Client: The target is OLC1v1001544C1, from Oldenlandia corymbosa var. corymbosa.

Target sequence: MSTPEKIQEKIAMEIYFAKKLRKEIQRVKELQRKNDEKEALILIGEMEAGIIKAQDLDLRQTELTRAFVKNMLKSLEDHKKQEENKEGVQSNAVPAQGNEDGN

Starting minibinder sequence: QSAAYEFDALRRLGSFIAYIAALHDGELPEPPTPAQIRRALAFLRALKRLLDENYRNGAGASRRSRRDRDRDRDRDRDR

This is the structural model for those sequences.
């Protein structure tokens, strides 16, 4: 009679399957996310090319593309701010010396 | 640093959207020019305005309705 051993093996098997299921759920979520982003990019590209109009999107497609466009705008604005900061720092270095007299 | 490298990697695609699509597919696109970035910003801002309007019209016409309230009520009652 190995009741404690049988219980321990059952618990270990349940933990193993739970971990495997969790891993598969995570894989599906990542594939869904990638597919959603790709769908958004395709729709945005078709709107840029004039193949479809924003008015032609259904509500789900509108939500998907709207969220993606919002993220893209934020990334571009952050990139623009970084370039402005670098230019400003470099420009200010010269006048501090007062070498304006140009000897 | 890393965000600046992604935008600098676009040159051949003609727009920021094409650059992002190429990165999403695992390609290594050419860096974008400043003109391409400005064009992408202008396009994306105009598109966001249209999508916001489309979202508001669609949500106001049908989806903003009783379904969300019924779902919340059913969840509270059942769960």
């Amino acid at each position: 009679m190995s009741t404690p051993e049988k219980i321990q093996e059952k618990i270990a098997m349940e933990i193993y399957f739970a971990k495997k299921l969790r891993k598969e759920i995570q894989r599906v979520k990542e594939l869904q996310r990638k597919n959603d982003e790709k769908e958004a990019l395709i729709l945005i590209g078709e709107m840029e090319a004039g193949i479809i109009k924003a008015q032609d999107l259904d509500l789900r497609q509108t939500e998907l593309t709207r969220a993606f466009v919002k993220n893209m705008l934020k990334s571009l604005e952050d990139h623009k701010k970084q370039e402005e900061n670098k230019e400003g720092v470099q420009s200010n270095a010269v006048p501090a010396q007062g070498n304006e007299d140009g000897n | 640093q890393s965000a600046a490298y992604e935008f600098d990697a676009l040159r051949r695609l003609g727009s920021f959207i094409a650059y992002i699509a190429a990165l999403h597919d695992g390609e290594l696109p050419e860096p974008p020019t400043p003109a391409q970035i400005r064009r992408a910003l202008a396009f994306l801002r105009a598109l966001k305005r249209l999508l916001d309007e489309n979202y508001r019209n669609g949500a106001g016409a049908s989806r903003r309705s009783r379904r969300d309230r019924d779902r919340d009520r059913d969840r509270d009652r059942d769960r």

Consultant: Every structure and outcome discussed here is computed, and none is measured.

Client: How does the binder fare with Phe7Tyr/Asp8Asn/Leu50Tyr?

Consultant: It ranks far lower than the starting design, which remains our reference. Phe7 and Asp8, in the binder's first helix, have no stable contacts beforehand, and Leu50, in the third, just grazes the target's Ala54. The mutant cannot be placed reliably on the target, so there are no new contacts to show which mutation is responsible.

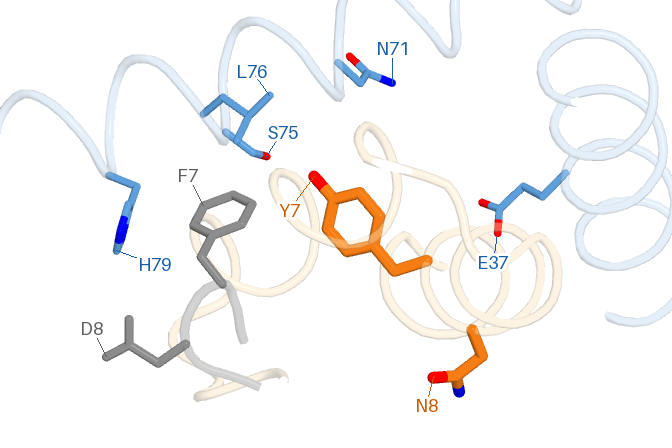
Phe7Tyr and Asp8Asn with target Glu37, Leu76 and His79; in close-ups, old side chains are gray, new ones orange and target residues blue. Only one of the repeated predictions is pictured each time, with dashes for its possible hydrogen bonds; the description keeps to bonds found in a majority of the models.

Client: What about Lys48Ala, in the third helix?

Consultant: Its rank is about the same, and the reference stays. The lysine lies against the target's Val69 and Leu73, which alanine hardly reaches. The binder shifts, its Phe43 meeting target Met47 while its Asn54 loses a hydrogen bond to target Thr62. The lysine itself appears dispensable.

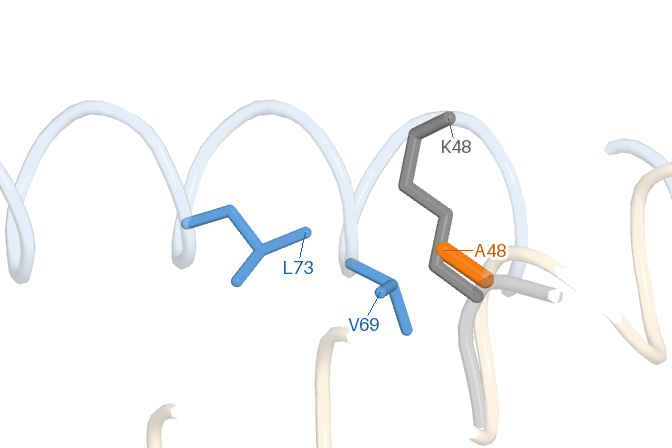
Lys48Ala with target Val69 and Leu73.

Client: And His24Tyr/Leu51His/Tyr55Asn?

Consultant: That mutant ranks far lower. In the reference, His24 on the second helix hydrogen-bonds to the target's Glu37. On the third helix, Leu51 rests against target Thr65 and Arg66, and Tyr55 against Leu59, Glu63 and Arg66. With all three replaced, no dependable binding arrangement emerges, and the blame cannot be divided among them.

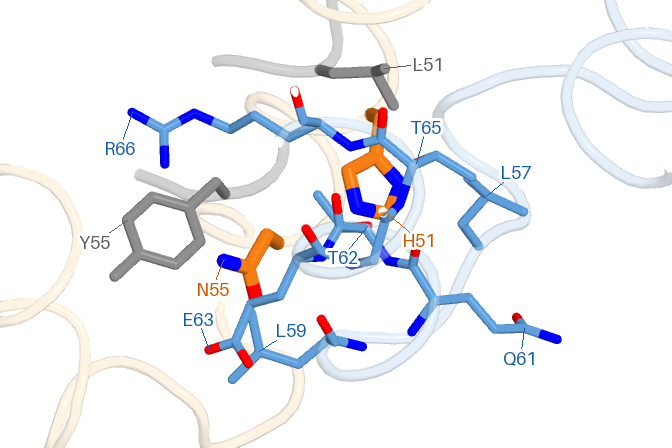
Leu51His and Tyr55Asn with target Leu59, Glu63, Thr65 and Arg66.

Client: What does Phe16Asn do in the second helix?

Consultant: It ranks higher and becomes the reference. Phenylalanine leans on the target's Leu76, whereas asparagine hydrogen-bonds to target Glu48, with its backbone bonding there too. Elsewhere, binder Arg11 bonds to the backbone of Glu48, and binder Ile17 and Leu23 gain contact with target Leu41 and Met72, respectively. An amide is a good donor for a carboxylate, though the benefit may come from this wider resettling.

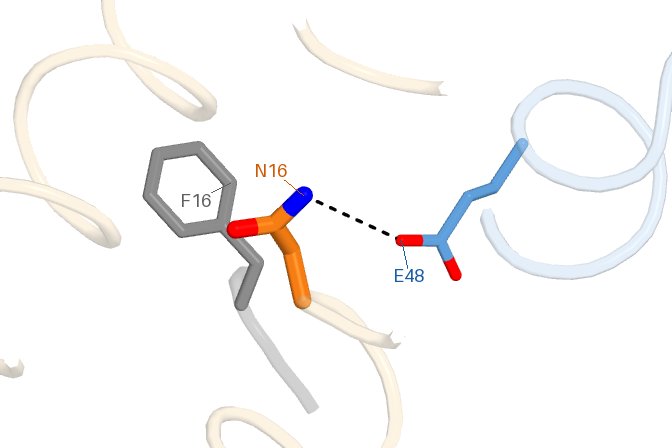
Phe16Asn with target Glu48.

Client: With Asn16 in place, how does Lys48Leu compare?

Consultant: This one ranks higher, so Leu48 is carried forward too. Both side chains touch the target's Val69, Lys70 and Leu73, but leucine covers this largely nonpolar patch without bringing a positive charge near Lys70. Since alanine made no difference earlier, the gain probably needs both the loss of charge and enough bulk to keep the packing. Binder Asn54 also trades its bond to target Thr62 for contact with Gln55.

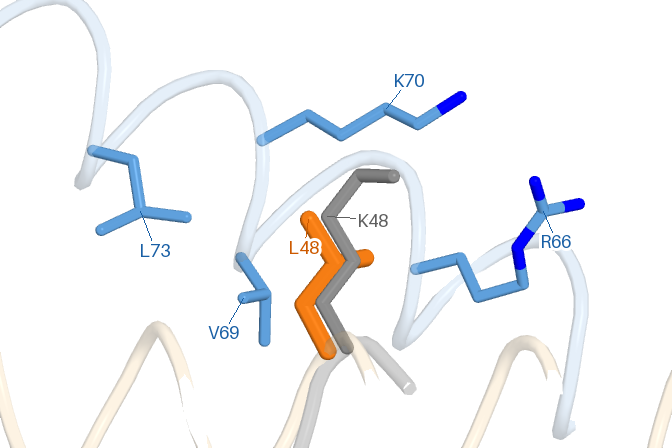
Lys48Leu with target Val69, Lys70 and Leu73.

Client: What happens with Phe43Asp, also in the third helix?

Consultant: The design drops far lower in rank. The phenylalanine ring sits against the target's Ile44 and Glu48. Aspartate gives up that packing and puts a negative charge beside Glu48, which likely repels it. The binder's first helix suffers too, with Phe7 leaving target Met47 and Arg11 leaving Glu48.

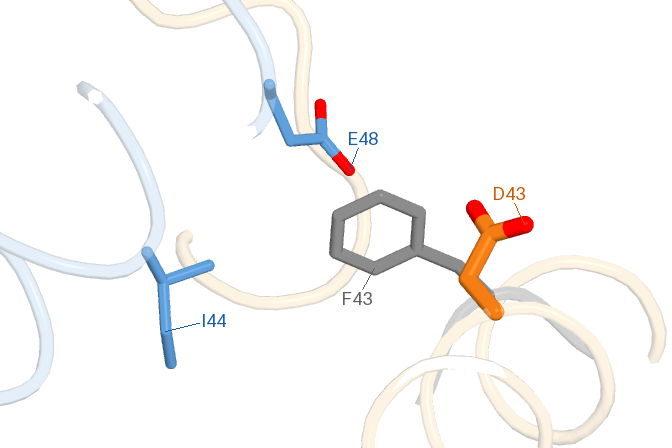
Phe43Asp with target Ile44 and Glu48.

Client: How about Ser15Gln/Ile37Val/Phe43Arg?

Consultant: Far lower than the reference is where it ranks. Arg43 forms a salt bridge with the target's Glu48, but the ring's packing is gone, as are the same Phe7 and Arg11 contacts. Gln15, in a loop, loses serine's faint touch on Glu48, and Val37, in the third helix, meets target Leu76 where isoleucine met His79. The binder also shifts, bringing its Asp25 near the like-charged target Glu37. No single mutation can be blamed, but the salt bridge does not rescue the combination.

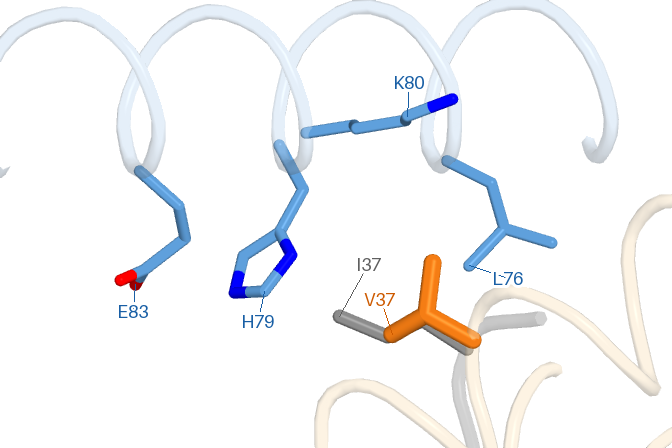
Ile37Val with target Leu76, His79 and Lys80.

Client: What about His24Leu on its own?

Consultant: It ranks about level, and His24 is kept. Histidine bonds to the target's Glu37 and nestles against Phe68 and Met72, while leucine lies against Met72, Ser75 and Leu76. Other contacts are traded as well, including the loss of binder Asn16's hydrogen bond to target Glu48. Nonpolar packing seems able to stand in for the Glu37 bond.

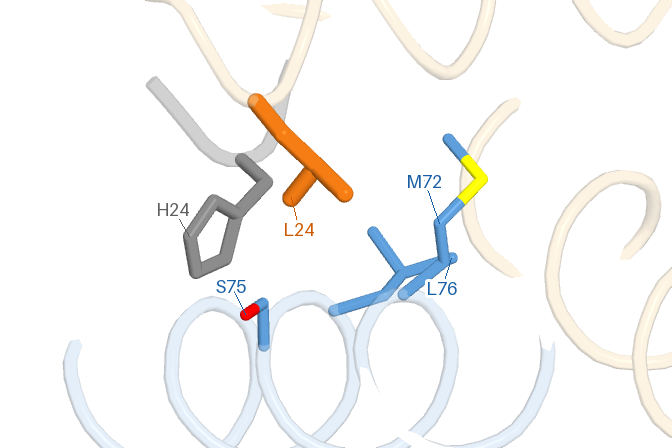
His24Leu with target Met72, Ser75 and Leu76.

Client: And Arg11Leu/Ala40Ser/Leu47Tyr?

Consultant: Together they rank lower. Leu11 loses arginine's hold on the target's Glu48, and Ser40, like the alanine before it, only brushes target Leu76. Leu47, in the third helix, fits among target Ile44, Met47 and Val69; tyrosine keeps only Met47 and adds a bond to the backbone of Glu48. Losing either the arginine's contacts or the leucine's nonpolar fit could explain the drop.

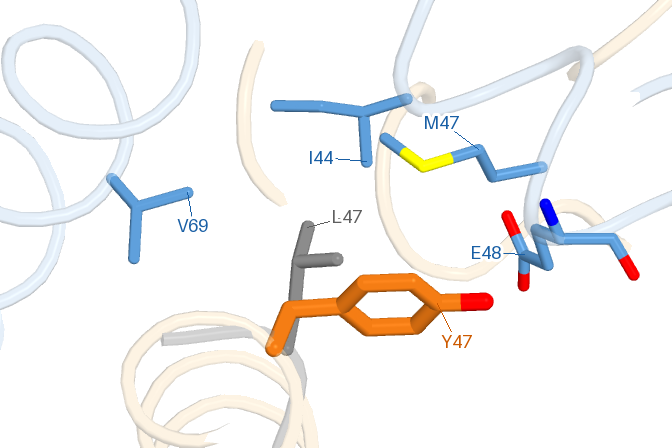
Leu47Tyr with target Ile44, Met47, Glu48 and Val69.

Client: Where does Tyr55Arg land?

Consultant: Its rank is essentially unchanged, so tyrosine stays. The ring spans the target's Leu59, Thr62, Glu63 and Arg66. Arginine keeps the last two and forms a salt bridge with Glu63, but also sits near the positive Arg66. Attraction and repulsion may roughly cancel on this mixed surface.

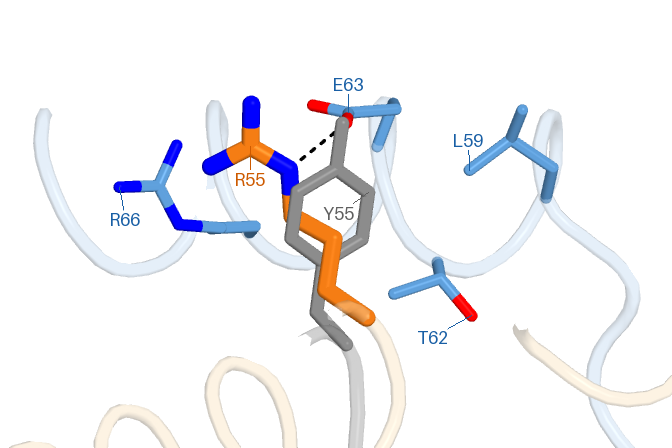
Tyr55Arg with target Leu59, Thr62, Glu63 and Arg66.

Client: What is the effect of Leu23Glu, in the second helix?

Consultant: The mutant ranks far lower. Leucine is seated against the target's Met72 and Leu76, while glutamate only skims Leu76 and His79. Nearby, binder Ile17 loses target Leu41, and binder Ile20 loses target Phe68. A carboxylate is costly to strip of water, so it probably cannot settle on this greasy surface and loosens its neighbors too.

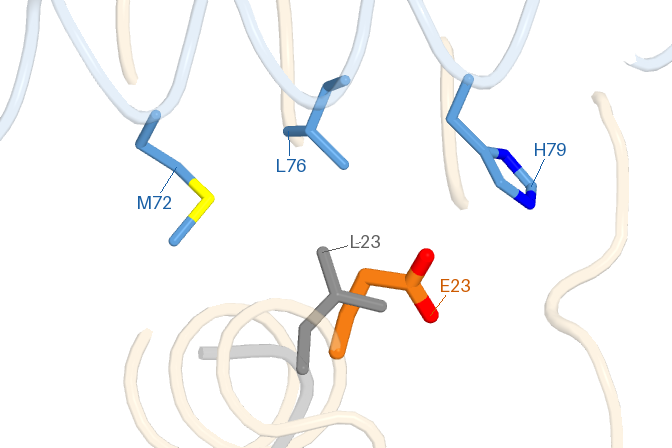
Leu23Glu with target Met72, Leu76 and His79.

Client: And Phe43Val?

Consultant: Valine ranks lower. It makes no lasting contact where phenylalanine reaches the target's Ile44 and Glu48. Binder Asn16 also loses a hydrogen bond to Glu48, and binder Leu23 parts from target Met72. Being nonpolar is apparently not enough: the position seems to need the ring's reach, and aspartate's steeper fall would fit an added charge penalty.

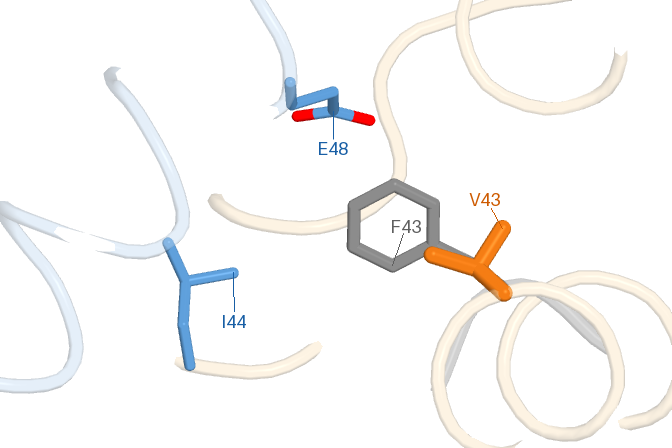
Phe43Val with target Ile44 and Glu48.

Client: How does Tyr19Phe/Glu27Asp/Asn54His do?

Consultant: It ranks higher, and all three mutations enter the reference. Position 19, in the second helix, and position 27, in a loop, have no stable target contact before or after. Asn54 touches the target's Ala54 and Gln55; histidine keeps these, adds Thr62, and hydrogen-bonds to the backbones of Ala54 and Leu57. Binder Pro32 and Ala40 also gain contact with target His79 and Leu76, respectively. The histidine is the most visible change, but this mutant alone cannot assign credit.

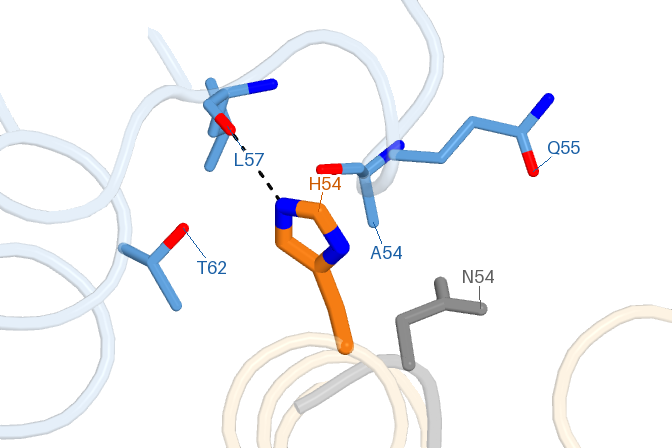
Asn54His with target Ala54, Gln55, Leu57 and Thr62.

Client: What about Arg38Glu, in the third helix?

Consultant: It ranks much the same and is not adopted. Arginine has no lasting partner on the target, whereas glutamate forms a salt bridge with its Lys80. Binder Ala40 meanwhile loses target Leu76. The charge pair may gain little because water competes for both partners.

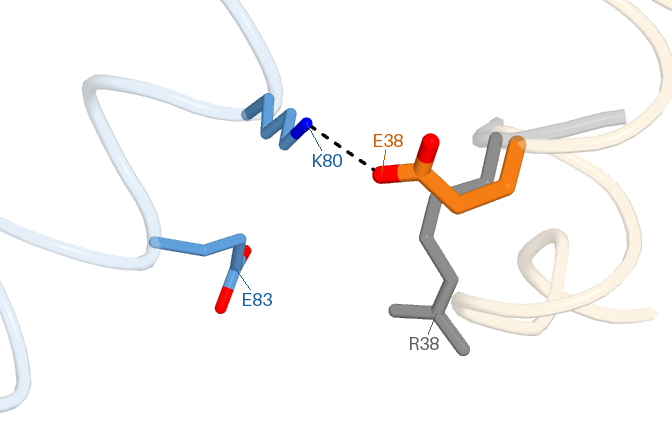
Arg38Glu with target Lys80 and Glu83.

Client: And Arg38Asn?

Consultant: Again the rank holds about steady, and Arg38 stays. Asparagine hydrogen-bonds to the target's Lys80, which arginine does not engage, while binder Pro32 and Ala40 lose their contacts with target His79 and Leu76. Neither a charged nor a neutral partner for Lys80 brings a net benefit here.

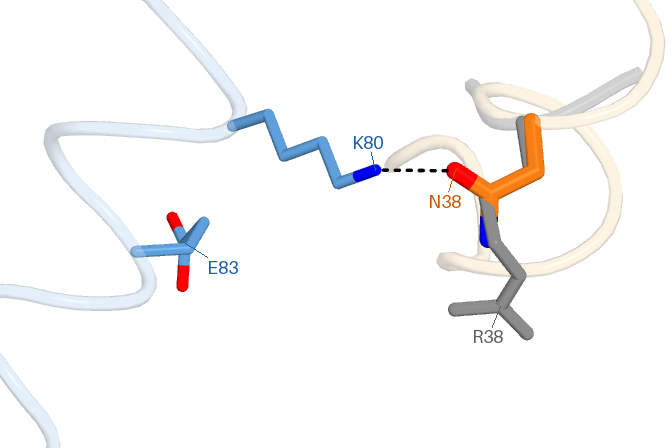
Arg38Asn with target Lys80 and Glu83.

Client: What if His54Asn restores the original residue, with Phe19 and Asp27 left in place?

Consultant: The two rank about equally, and the reference keeps His54. Asparagine now makes the same bonds to the backbones of the target's Ala54 and Leu57, and hydrogen-bonds to Thr62 where histidine rests against it. So histidine itself is not needed for the earlier gain. Phe19 or Asp27 may help indirectly, but the contacts do not show how.

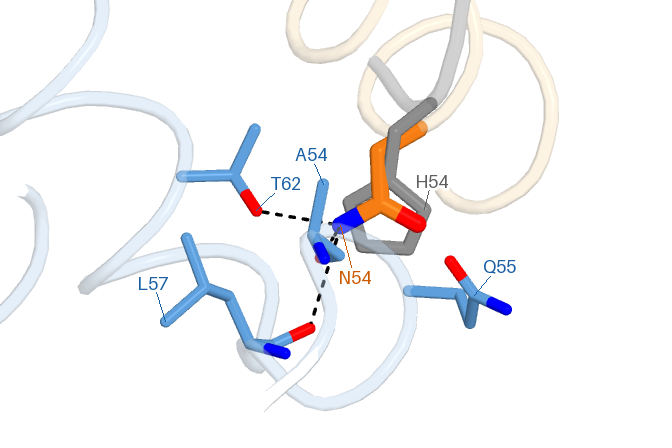
His54Asn with target Ala54, Gln55, Leu57 and Thr62.

Client: How does Gly60Pro fare?

Consultant: There is no real change in rank, so glycine stays. It has no stable target contact from its place in the third helix, and proline only grazes the target's Asp58 and Leu59. Proline often disrupts helices, but this position seems peripheral enough to tolerate it.

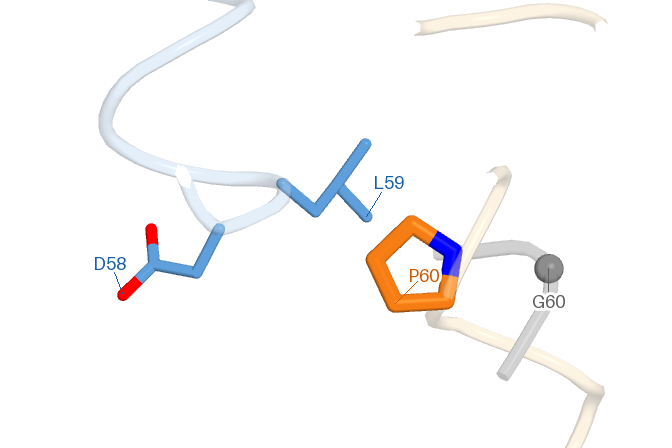
Gly60Pro with target Asp58 and Leu59.

Client: Which design comes out best overall?

Consultant: The one carrying Phe16Asn/Tyr19Phe/Glu27Asp/Lys48Leu/Asn54His. It ranks far higher than the start, and its interface is predicted with confidence.

Final sequence: QSAAYEFDALRRLGSNIAFIAALHDGDLPEPPTPAQIRRALAFLRALLRLLDEHYRNGAGASRRSRRDRDRDRDRDRDR

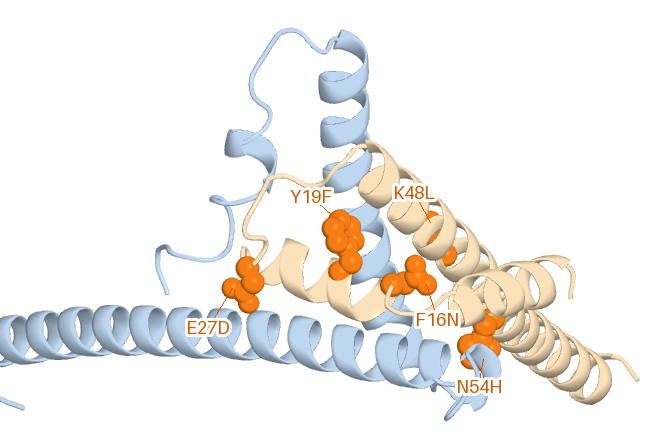
The whole final complex, with the target pale blue, the binder pale orange and side chains that differ from the start as orange spheres.

Client: So what does this target want from a binder?

Consultant: The predictions favor broad nonpolar coverage of its helices by the binder's second and third helices. Binder Ile17, Phe43 and Leu47 gather around target Ile44, while binder Ile20, Leu23, Leu41, Leu44 and Leu48 cover the face formed by target Phe68, Val69, Met72, Leu73 and Leu76. The clearest preferences are a large ring at 43, a nonpolar side chain at 23, and leucine over lysine or alanine at 48.

Around that core, they favor hydrogen-bond donors for target Glu48, supplied by binder Asn16 and Arg11, and histidine or asparagine at 54 to meet the target's backbone at Ala54 and Leu57. Binder Arg45 and Asp52 pair with target Glu77 and Arg66, though neither is tested by mutation. Positions 24, 38, 55 and 60 allow some variety.

What the predictions disfavor is an acidic residue at 23 or 43, or a small side chain at 43. Extra salt bridges are no sure route to stronger predicted binding, as those to target Glu63 and Lys80 bring no net gain.